# Antibody Fv substitutions against an AlpA family regulator

The target is an AlpA family transcriptional regulator from Paraburkholderia.

Target sequence: MSASKQHKGLRVGCTAAKLGIGISSVWHRAKTEPDFPLPIKIGANTTIWIESELDEYIERQIAKTRGTAHAPISSKTGA

Starting Fv, with VH and VL each numbered sequentially: VH: EVQLVESGGGLVQPGGSLRLSCAASGFDFSFYAMHWVRQAPGKGLEWVAATIPFFDSITYADSVKGRFTISADTSKNTAYLQMNSLRAEDTAVYYCARGSSSSRSTLHYWGQGTLVTVSS VL: DIQMTQSPSSLSASVGDRVTITCRASQSIDDYLAWYQQKPGKAPKLLIYSADDLQSGVPSRFSGSRSGTDFTLTISSLQPEDFATYYCQQSYGPLTFGQGTKVEIK

Structure prediction before any mutation:
């Protein structure tokens, strides 16, 4: 989680594209996976995912598959 | 600041009913997992139920299925636990707790608890 | 349900000691394991999530590790404020906690 970065919100289509999965899979994972980022509502009917939370999710999936690694090249600044 | 305040605890006879409330403030809880966790006097923690209001997602511990109902009213930023058919073993302090947006079942925020006593 | 077996149920240690608490899952739970600290009359406080990630604001003397279905919380140098009961909690399925470990000063 980055407190000092400008947050980028992704609607479900861009979230699906970022993760390389279908839109229905984004919703299914959001509903059922304990580590999949929950979306936020930024208006009456606008739902987004925070890109940095999606990046962290990808890093956790990488770690699970390939073993634990030091901070990834594209990750946030330490501390 | 994030705050969770439980209310509705009290003394109730076996077989009775009680409704607990968890009033959330400092955030829109629609998109967070809200949990109830209880602790009997001198005992450990026991998870009871969870909901994610946006998804109408609800789960229960086996020990309370069929007797307890978790719900939420997002317009009031409040989660509820309706407890029916209460038993002596339901006597506990009941905490509400919130997950994070990226880890729904890691309980980052807790209320201070409300005591439920089930006794003749 | 996934059962979490925590050991020991209590221990006595001196300030400065290395303290180790173990939690065993009844099945594979990946790294869906958190550790909490609870002091008398207070709600639990999150220490470790995802088995080995330190929660913000938690002293670095606390660490977590995993070996298969065995999880360990380590306090590298026990401090007076570390008197508490510690719980593990899995989130792979419906949440369950270990029985707790009470840490007392000698």
């Amino acid at each position: 989680m980055s407190a000092s970065k400008q947050h980028k919100g992704l609607r479900v289509g861009c979230t699906a594209a970022k993760l390389g999965i279908g839109i229905s899979s984004v919703w299914h994972r959001a509903k059922t996976e304990p580590d999949f980022p929950l979306p936020i509502k930024i208006g009456a009917n606008t739902t987004i995912w925070i890109e940095s939370e999606l990046d962290e999710y990808i890093e956790r999936q990488i770690a699970k598959t390939r073993g634990t690694a030091h901070a990834p090249i594209s990750s946030k600044t330490g501390a | 600041e994030v705050q969770l305040v439980e209310s509705g605890g009290g003394l109730v006879q076996p077989g009775g009913s009680l409704r607990l409330s968890c009033a959330a403030s400092g955030f829109d809880f629609s998109f967070y997992a809200m949990h109830w966790v209880r602790q009997a006097p001198g005992k450990g923690l026991e998870w009871v139920a969870a909901t994610i209001p946006f998804f109408d997602s609800i789960t229960y511990a086996d020990s309370v299925k069929g007797r307890f109902t978790i719900s939420a009213d997002t317009s009031k930023n409040t989660a509820y636990l309706q407890m029916n058919s209460l038993r002596a073993e339901d006597t506990a302090v009941y905490y509400c707790a919130r997950g994070s947006s990226s880890s729904r079942s890691t309980l980052h925020y807790w209320g201070q608890g409300t005591l439920v006593t089930v006794s003749s | 349900d996934i059962q979490m077996t925590q050991s020991p149920s209590s221990l006595s240690a001196s300030v400065g000691d290395r303290v180790t608490i173990t939690c065993r899952a009844s099945q594979s739970i990946d790294d869906y394991l958190a550790w909490y600290q609870q002091k008398p009359g207070k709600a639990p406080k999150l220490l470790i999530y995802s088995a080995d990630d330190l929660q913000s604001g938690v002293p670095s003397r606390f660490s977590g590790s995993r070996s298969g279905t065995d999880f360990t919380l380590t306090i590298s140098s026990l401090q007076p404020e570390d008197f508490a009961t510690y719980y593990c909690q899995q989130s792979y399925g419906p949440l369950t906690f270990g029985q707790g470990t009470k840490v007392e000063i000698k």

All structures and outcomes described here are computed, and none is measured.

## VH S101->I / VL Y32->W

This mutant puts larger hydrophobic side chains into CDR-H3 and CDR-L1. The starting design, our baseline, has no reliable pose, so the old residues have no assignable contacts. The pair comes out behind in the prediction. Its placement is also uncertain, leaving no structural explanation.

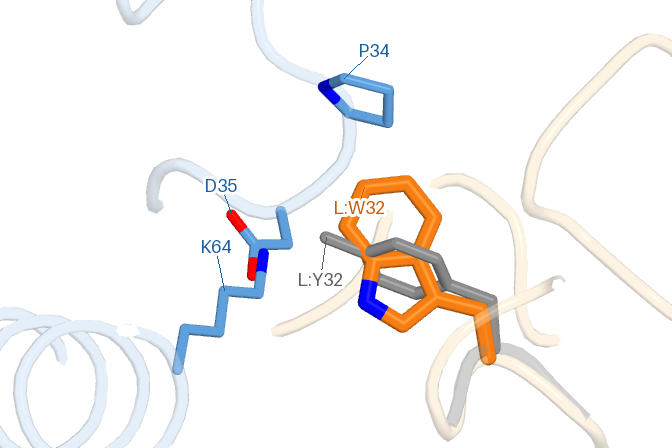
VL Y32->W near target P34, D35 and K64, with the old binder laid onto the new pose (old side chain gray, new orange, target blue). In every panel, a dashed line is a polar contact in that particular model; the text follows the consensus of the predictions, so the two can differ.

## VH F55->L

Here an aromatic ring in CDR-H2, its partners unknown, becomes a smaller branched side chain. The substitution is computed to be unfavorable. The Fv remains unplaced, though the result hints that the ring is useful.

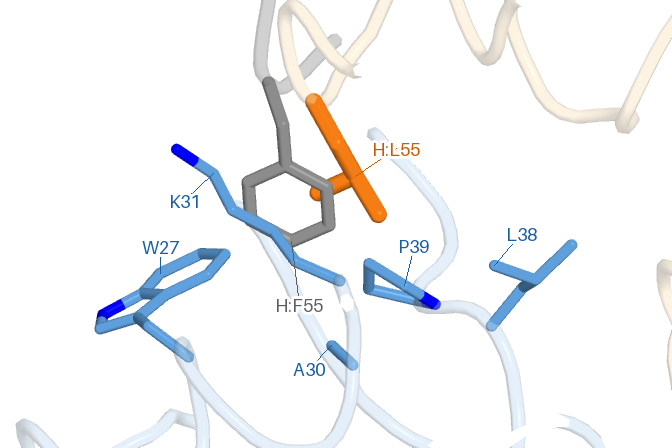
VH F55->L with target W27, A30, K31, L38 and P39.

## VH F55->V / VH R104->H

Valine shortens the same position further, while histidine replaces a long, charged CDR-H3 residue. Together they are predicted to diminish binding. Neither design docks convincingly, and the two effects cannot be separated.

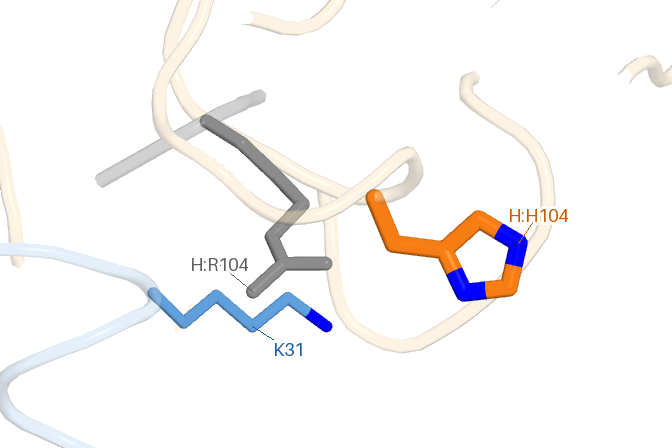
VH R104->H near target K31, with the old binder laid onto the new pose.

## VH S103->G

Glycine removes a small polar side chain from CDR-H3. The mutant falls behind the baseline in the prediction. Extra loop flexibility could be the cost, but there is no dependable pose to check this against.

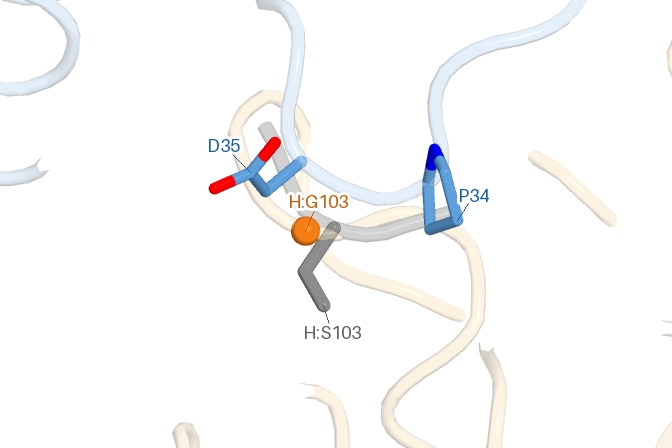
VH S103->G beside target P34 and D35.

## VH R104->F / VL Y32->R

CDR-H3 trades an arginine for an aromatic residue, and CDR-L1 does the reverse. The exchange is computed to be unfavorable. Contacts are undefined before and after, and the starting design remains the baseline.

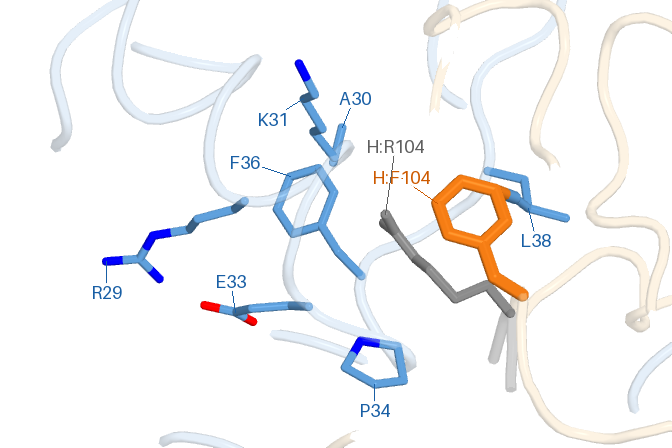
VH R104->F with target A30, E33, P34, F36 and L38.

## VH F31->Y / VL Y92->K

This mutant adds a hydroxyl to a CDR-H1 ring and puts lysine into CDR-L3, again at positions with no known partners. It comes out ahead in the prediction and becomes the baseline.

The Fv now has a credible pose. VH Y31 lies against I40 on a target strand, while VL K92 makes no persistent contact. That makes the tyrosine the more obvious explanation, but the lysine could act indirectly, and neither is tested alone.

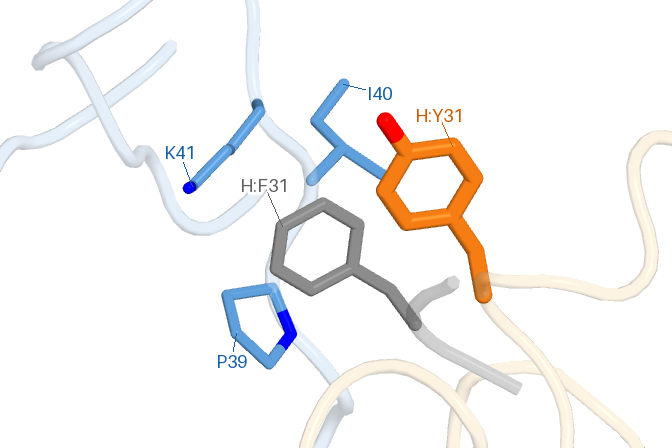
VH F31->Y beside target P39, I40 and K41.

## VH Y31->W / VH S101->F

VH Y31 rests on target I40. VH S101 hydrogen-bonds to target E53 and pairs backbone to backbone with target L38. Putting bulkier aromatics at both positions is predicted to diminish binding sharply.

The reliable pose is lost. Phenylalanine cannot replace the serine's hydrogen bond to a carboxylate, and tryptophan may crowd the strand, so either could be responsible.

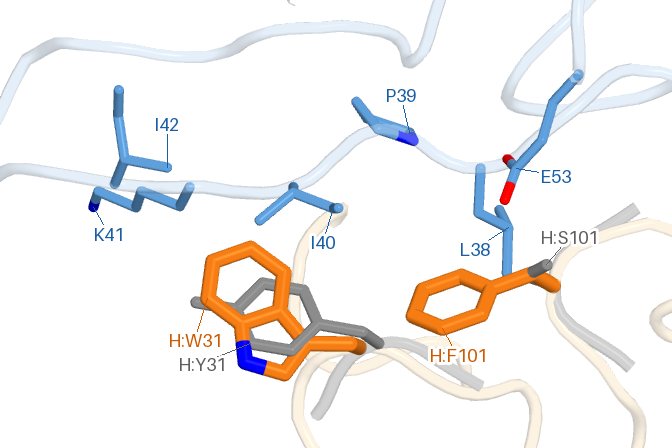
VH Y31->W / VH S101->F with target L38, I40, K41 and E53.

## VH S101->R

The same serine, bonded to target L38 and E53, now becomes a long, positively charged residue. This mutant comes out far ahead in the prediction and is the new baseline.

VH R101 forms a salt bridge with E53 on a target helix, hydrogen-bonds to the L38 backbone and packs against both residues. VH Y31 also gains a hydrogen bond to the backbone of target K41. Arginine probably suits this spot because it combines reach, hydrogen-bond donors and a charge complementary to the glutamate.

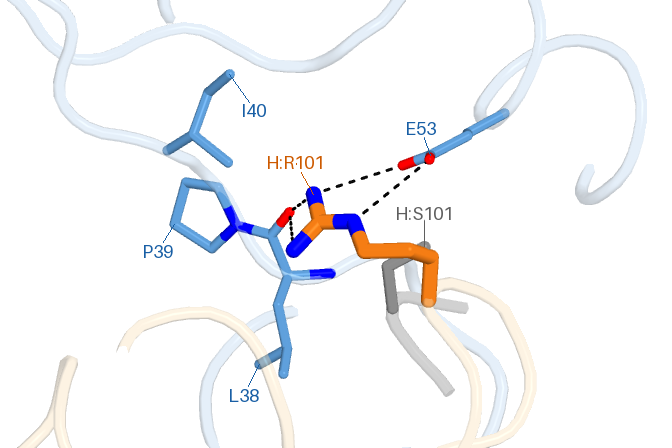
VH S101->R with target L38, P39, I40 and E53.

## VH A33->F / VH F54->L

In CDR-H1, VH A33 only grazes target L38, while VH F54 in CDR-H2 lies across target P39, I40 and K41. Enlarging the first and trimming the second is computed to be strongly unfavorable.

The Fv no longer docks convincingly. There may be no room for a ring at VH 33, or leucine may cover the strand poorly; this pair cannot tell us which.

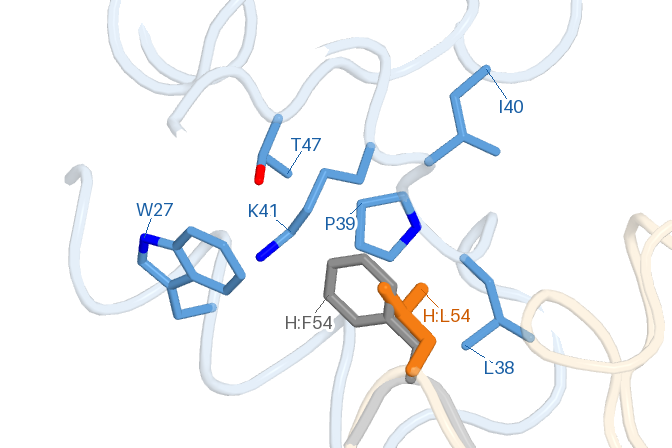
VH F54->L near target P39, I40 and K41, with the mutant laid onto the earlier design's pose.

## VH M34->I / VH S103->H

VH M34 in CDR-H1 has no lasting target contact, and VH S103 just brushes target P34. The double substitution is predicted to boost binding, and both changes pass into the baseline.

VH H103 hydrogen-bonds to target D35 and packs against D35 and R60, while VH I34 stays out of the interface. VH R101 gains a backbone-to-backbone bond with target L38, although VL D31 now sits near the like charge of target D35. The histidine's longer polar reach is a plausible source of the gain, but isoleucine could help by adjusting the Fv's internal packing.

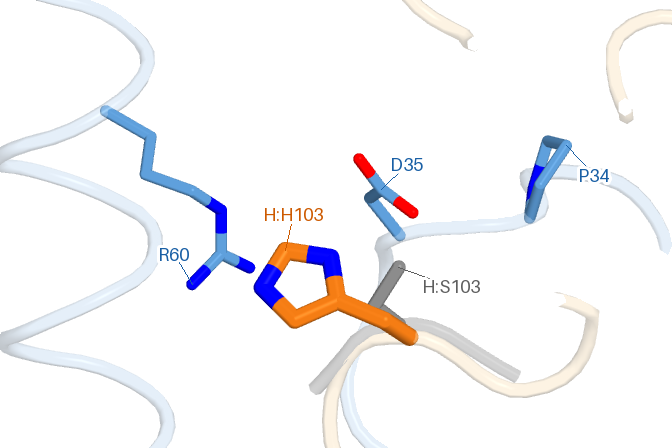
VH S103->H with target P34, D35 and R60.

## VH F55->V

In the baseline, VH F55 covers W27, A30 and K31 on a target helix, plus L38 and P39 in the following loop. Valine at this position comes out behind in the prediction.

It reaches only P39, and VH Y31 loses its bond to the target K41 backbone. The ring seems needed to span helix and loop, which would also fit the earlier leucine result.

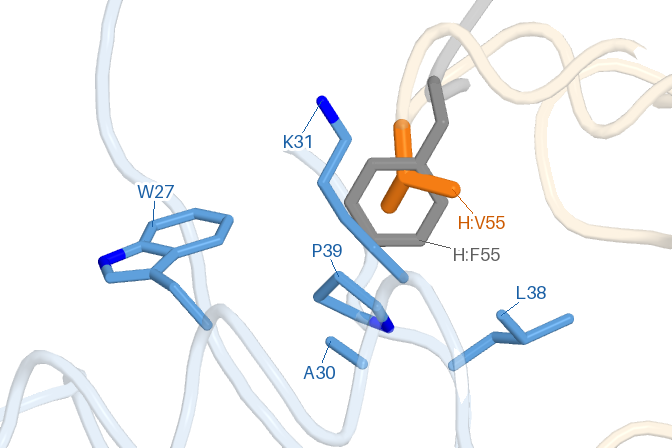
VH F55->V with target W27, A30, K31, L38 and P39.

## VH S102->T / VL Y32->F

VH S102 in CDR-H3 lightly touches the target loop from P34 to P37, along with E53, E56 and R60. VL Y32 packs against target P34 and D35. Adding a methyl to the first and removing the hydroxyl from the second leaves predicted binding about the same, so the baseline stands.

VH T102 settles against target P37 and E53, and VL F32 keeps the tyrosine's packing, suggesting that the hydroxyl is dispensable. VL D31 is no longer close to target D35, with no evident net benefit.

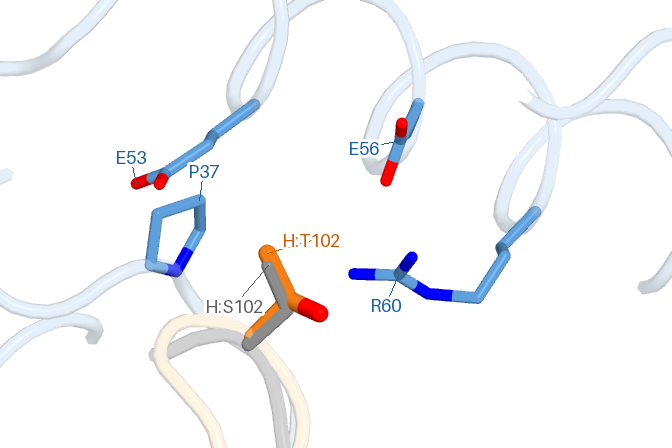
VH S102->T, from the mutant also carrying VL Y32->F, with target P37, E53, E56 and R60.

## VH S102->T

Now the lightly contacting serine is replaced on its own. The substitution is computed to be neutral and is not kept. Threonine again packs on target P37 and E53, so the firmer contact apparently adds little.

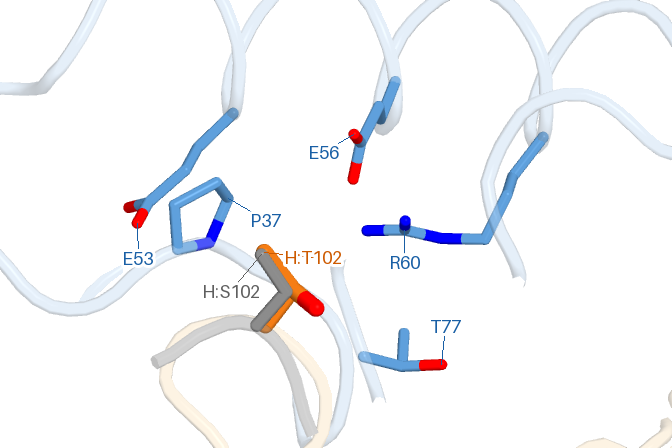
VH S102->T with target P37, E53, E56 and R60.

## VH S102->T / VH H108->F

The same threonine is joined by a substitution at VH H108, a CDR-H3 residue with no stable target contact. This mutant comes out level with the baseline, which is retained. VH T102 packs as before and VH F108 does not engage the target, which probably explains the lack of effect.

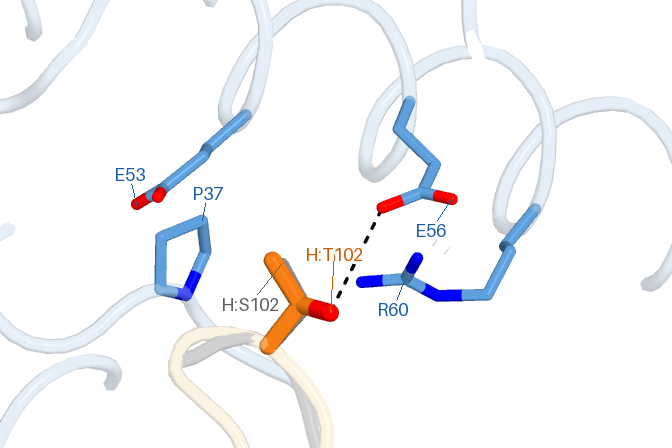
VH S102->T, from the mutant also carrying VH H108->F, with target P37, E53, E56 and R60.

## VH R101->N

VH R101 holds the salt bridge to target E53, bonds to the L38 backbone and packs against both. Shorter, uncharged asparagine is predicted to diminish binding greatly.

Only the backbone pairing with L38 survives at this position, and the pose shifts. VH R104 picks up a bond to the target K31 backbone, but VH F54 comes off target I40. As with serine, polarity without arginine's length and charge appears to be insufficient.

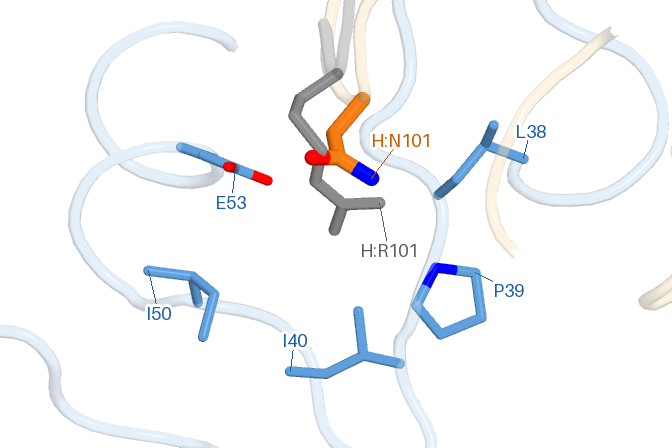
VH R101->N with target L38, P39, I40 and E53.

## The final design

The best design carries VH F31->Y / VH M34->I / VH S101->R / VH S103->H / VL Y92->K. It comes out far ahead of the start in the prediction, with a confidently modelled interface.

Final Fv: VH: EVQLVESGGGLVQPGGSLRLSCAASGFDFSYYAIHWVRQAPGKGLEWVAATIPFFDSITYADSVKGRFTISADTSKNTAYLQMNSLRAEDTAVYYCARGSRSHRSTLHYWGQGTLVTVSS VL: DIQMTQSPSSLSASVGDRVTITCRASQSIDDYLAWYQQKPGKAPKLLIYSADDLQSGVPSRFSGSRSGTDFTLTISSLQPEDFATYYCQQSKGPLTFGQGTKVEIK

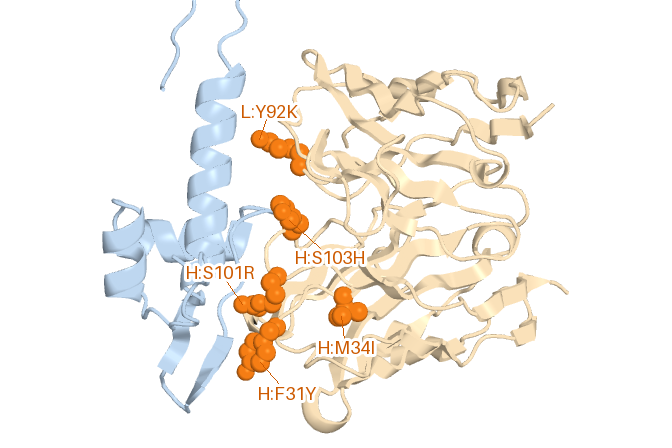
The final complex, with the target pale blue, the Fv pale orange and side chains that differ from the start as orange spheres.

## What this target wants

Most clearly, the predictions favor arginine at VH 101, reaching both target E53 and the L38 backbone. They also favor aromatic cover beside it: VH F55 across the W27 helix and the L38 loop, VH F54 over target P39 to K41, and VH Y31 along target I40 and K41.

The target loop around P34 takes polar partners. VH H103 bonds to D35, and VH R104 bonds to the backbone of A30, E33, P34 and F36; both mutants lacking that arginine fare worse, though each carries another substitution. VL 32 accepts tyrosine or phenylalanine against target P34 and D35, and VL D31 forms a salt bridge with target K64 despite lying near D35.

The predictions argue against a short, neutral residue at VH 101 and smaller aliphatic residues at VH 55. With less certainty, since they appear only in pairs, they also disfavor hydrophobic residues at VH 101, tryptophan at VH 31 or VL 32, a ring at VH 33 and leucine at VH 54. Threonine at VH 102 and phenylalanine at VH 108 are tolerated but bring no computed gain.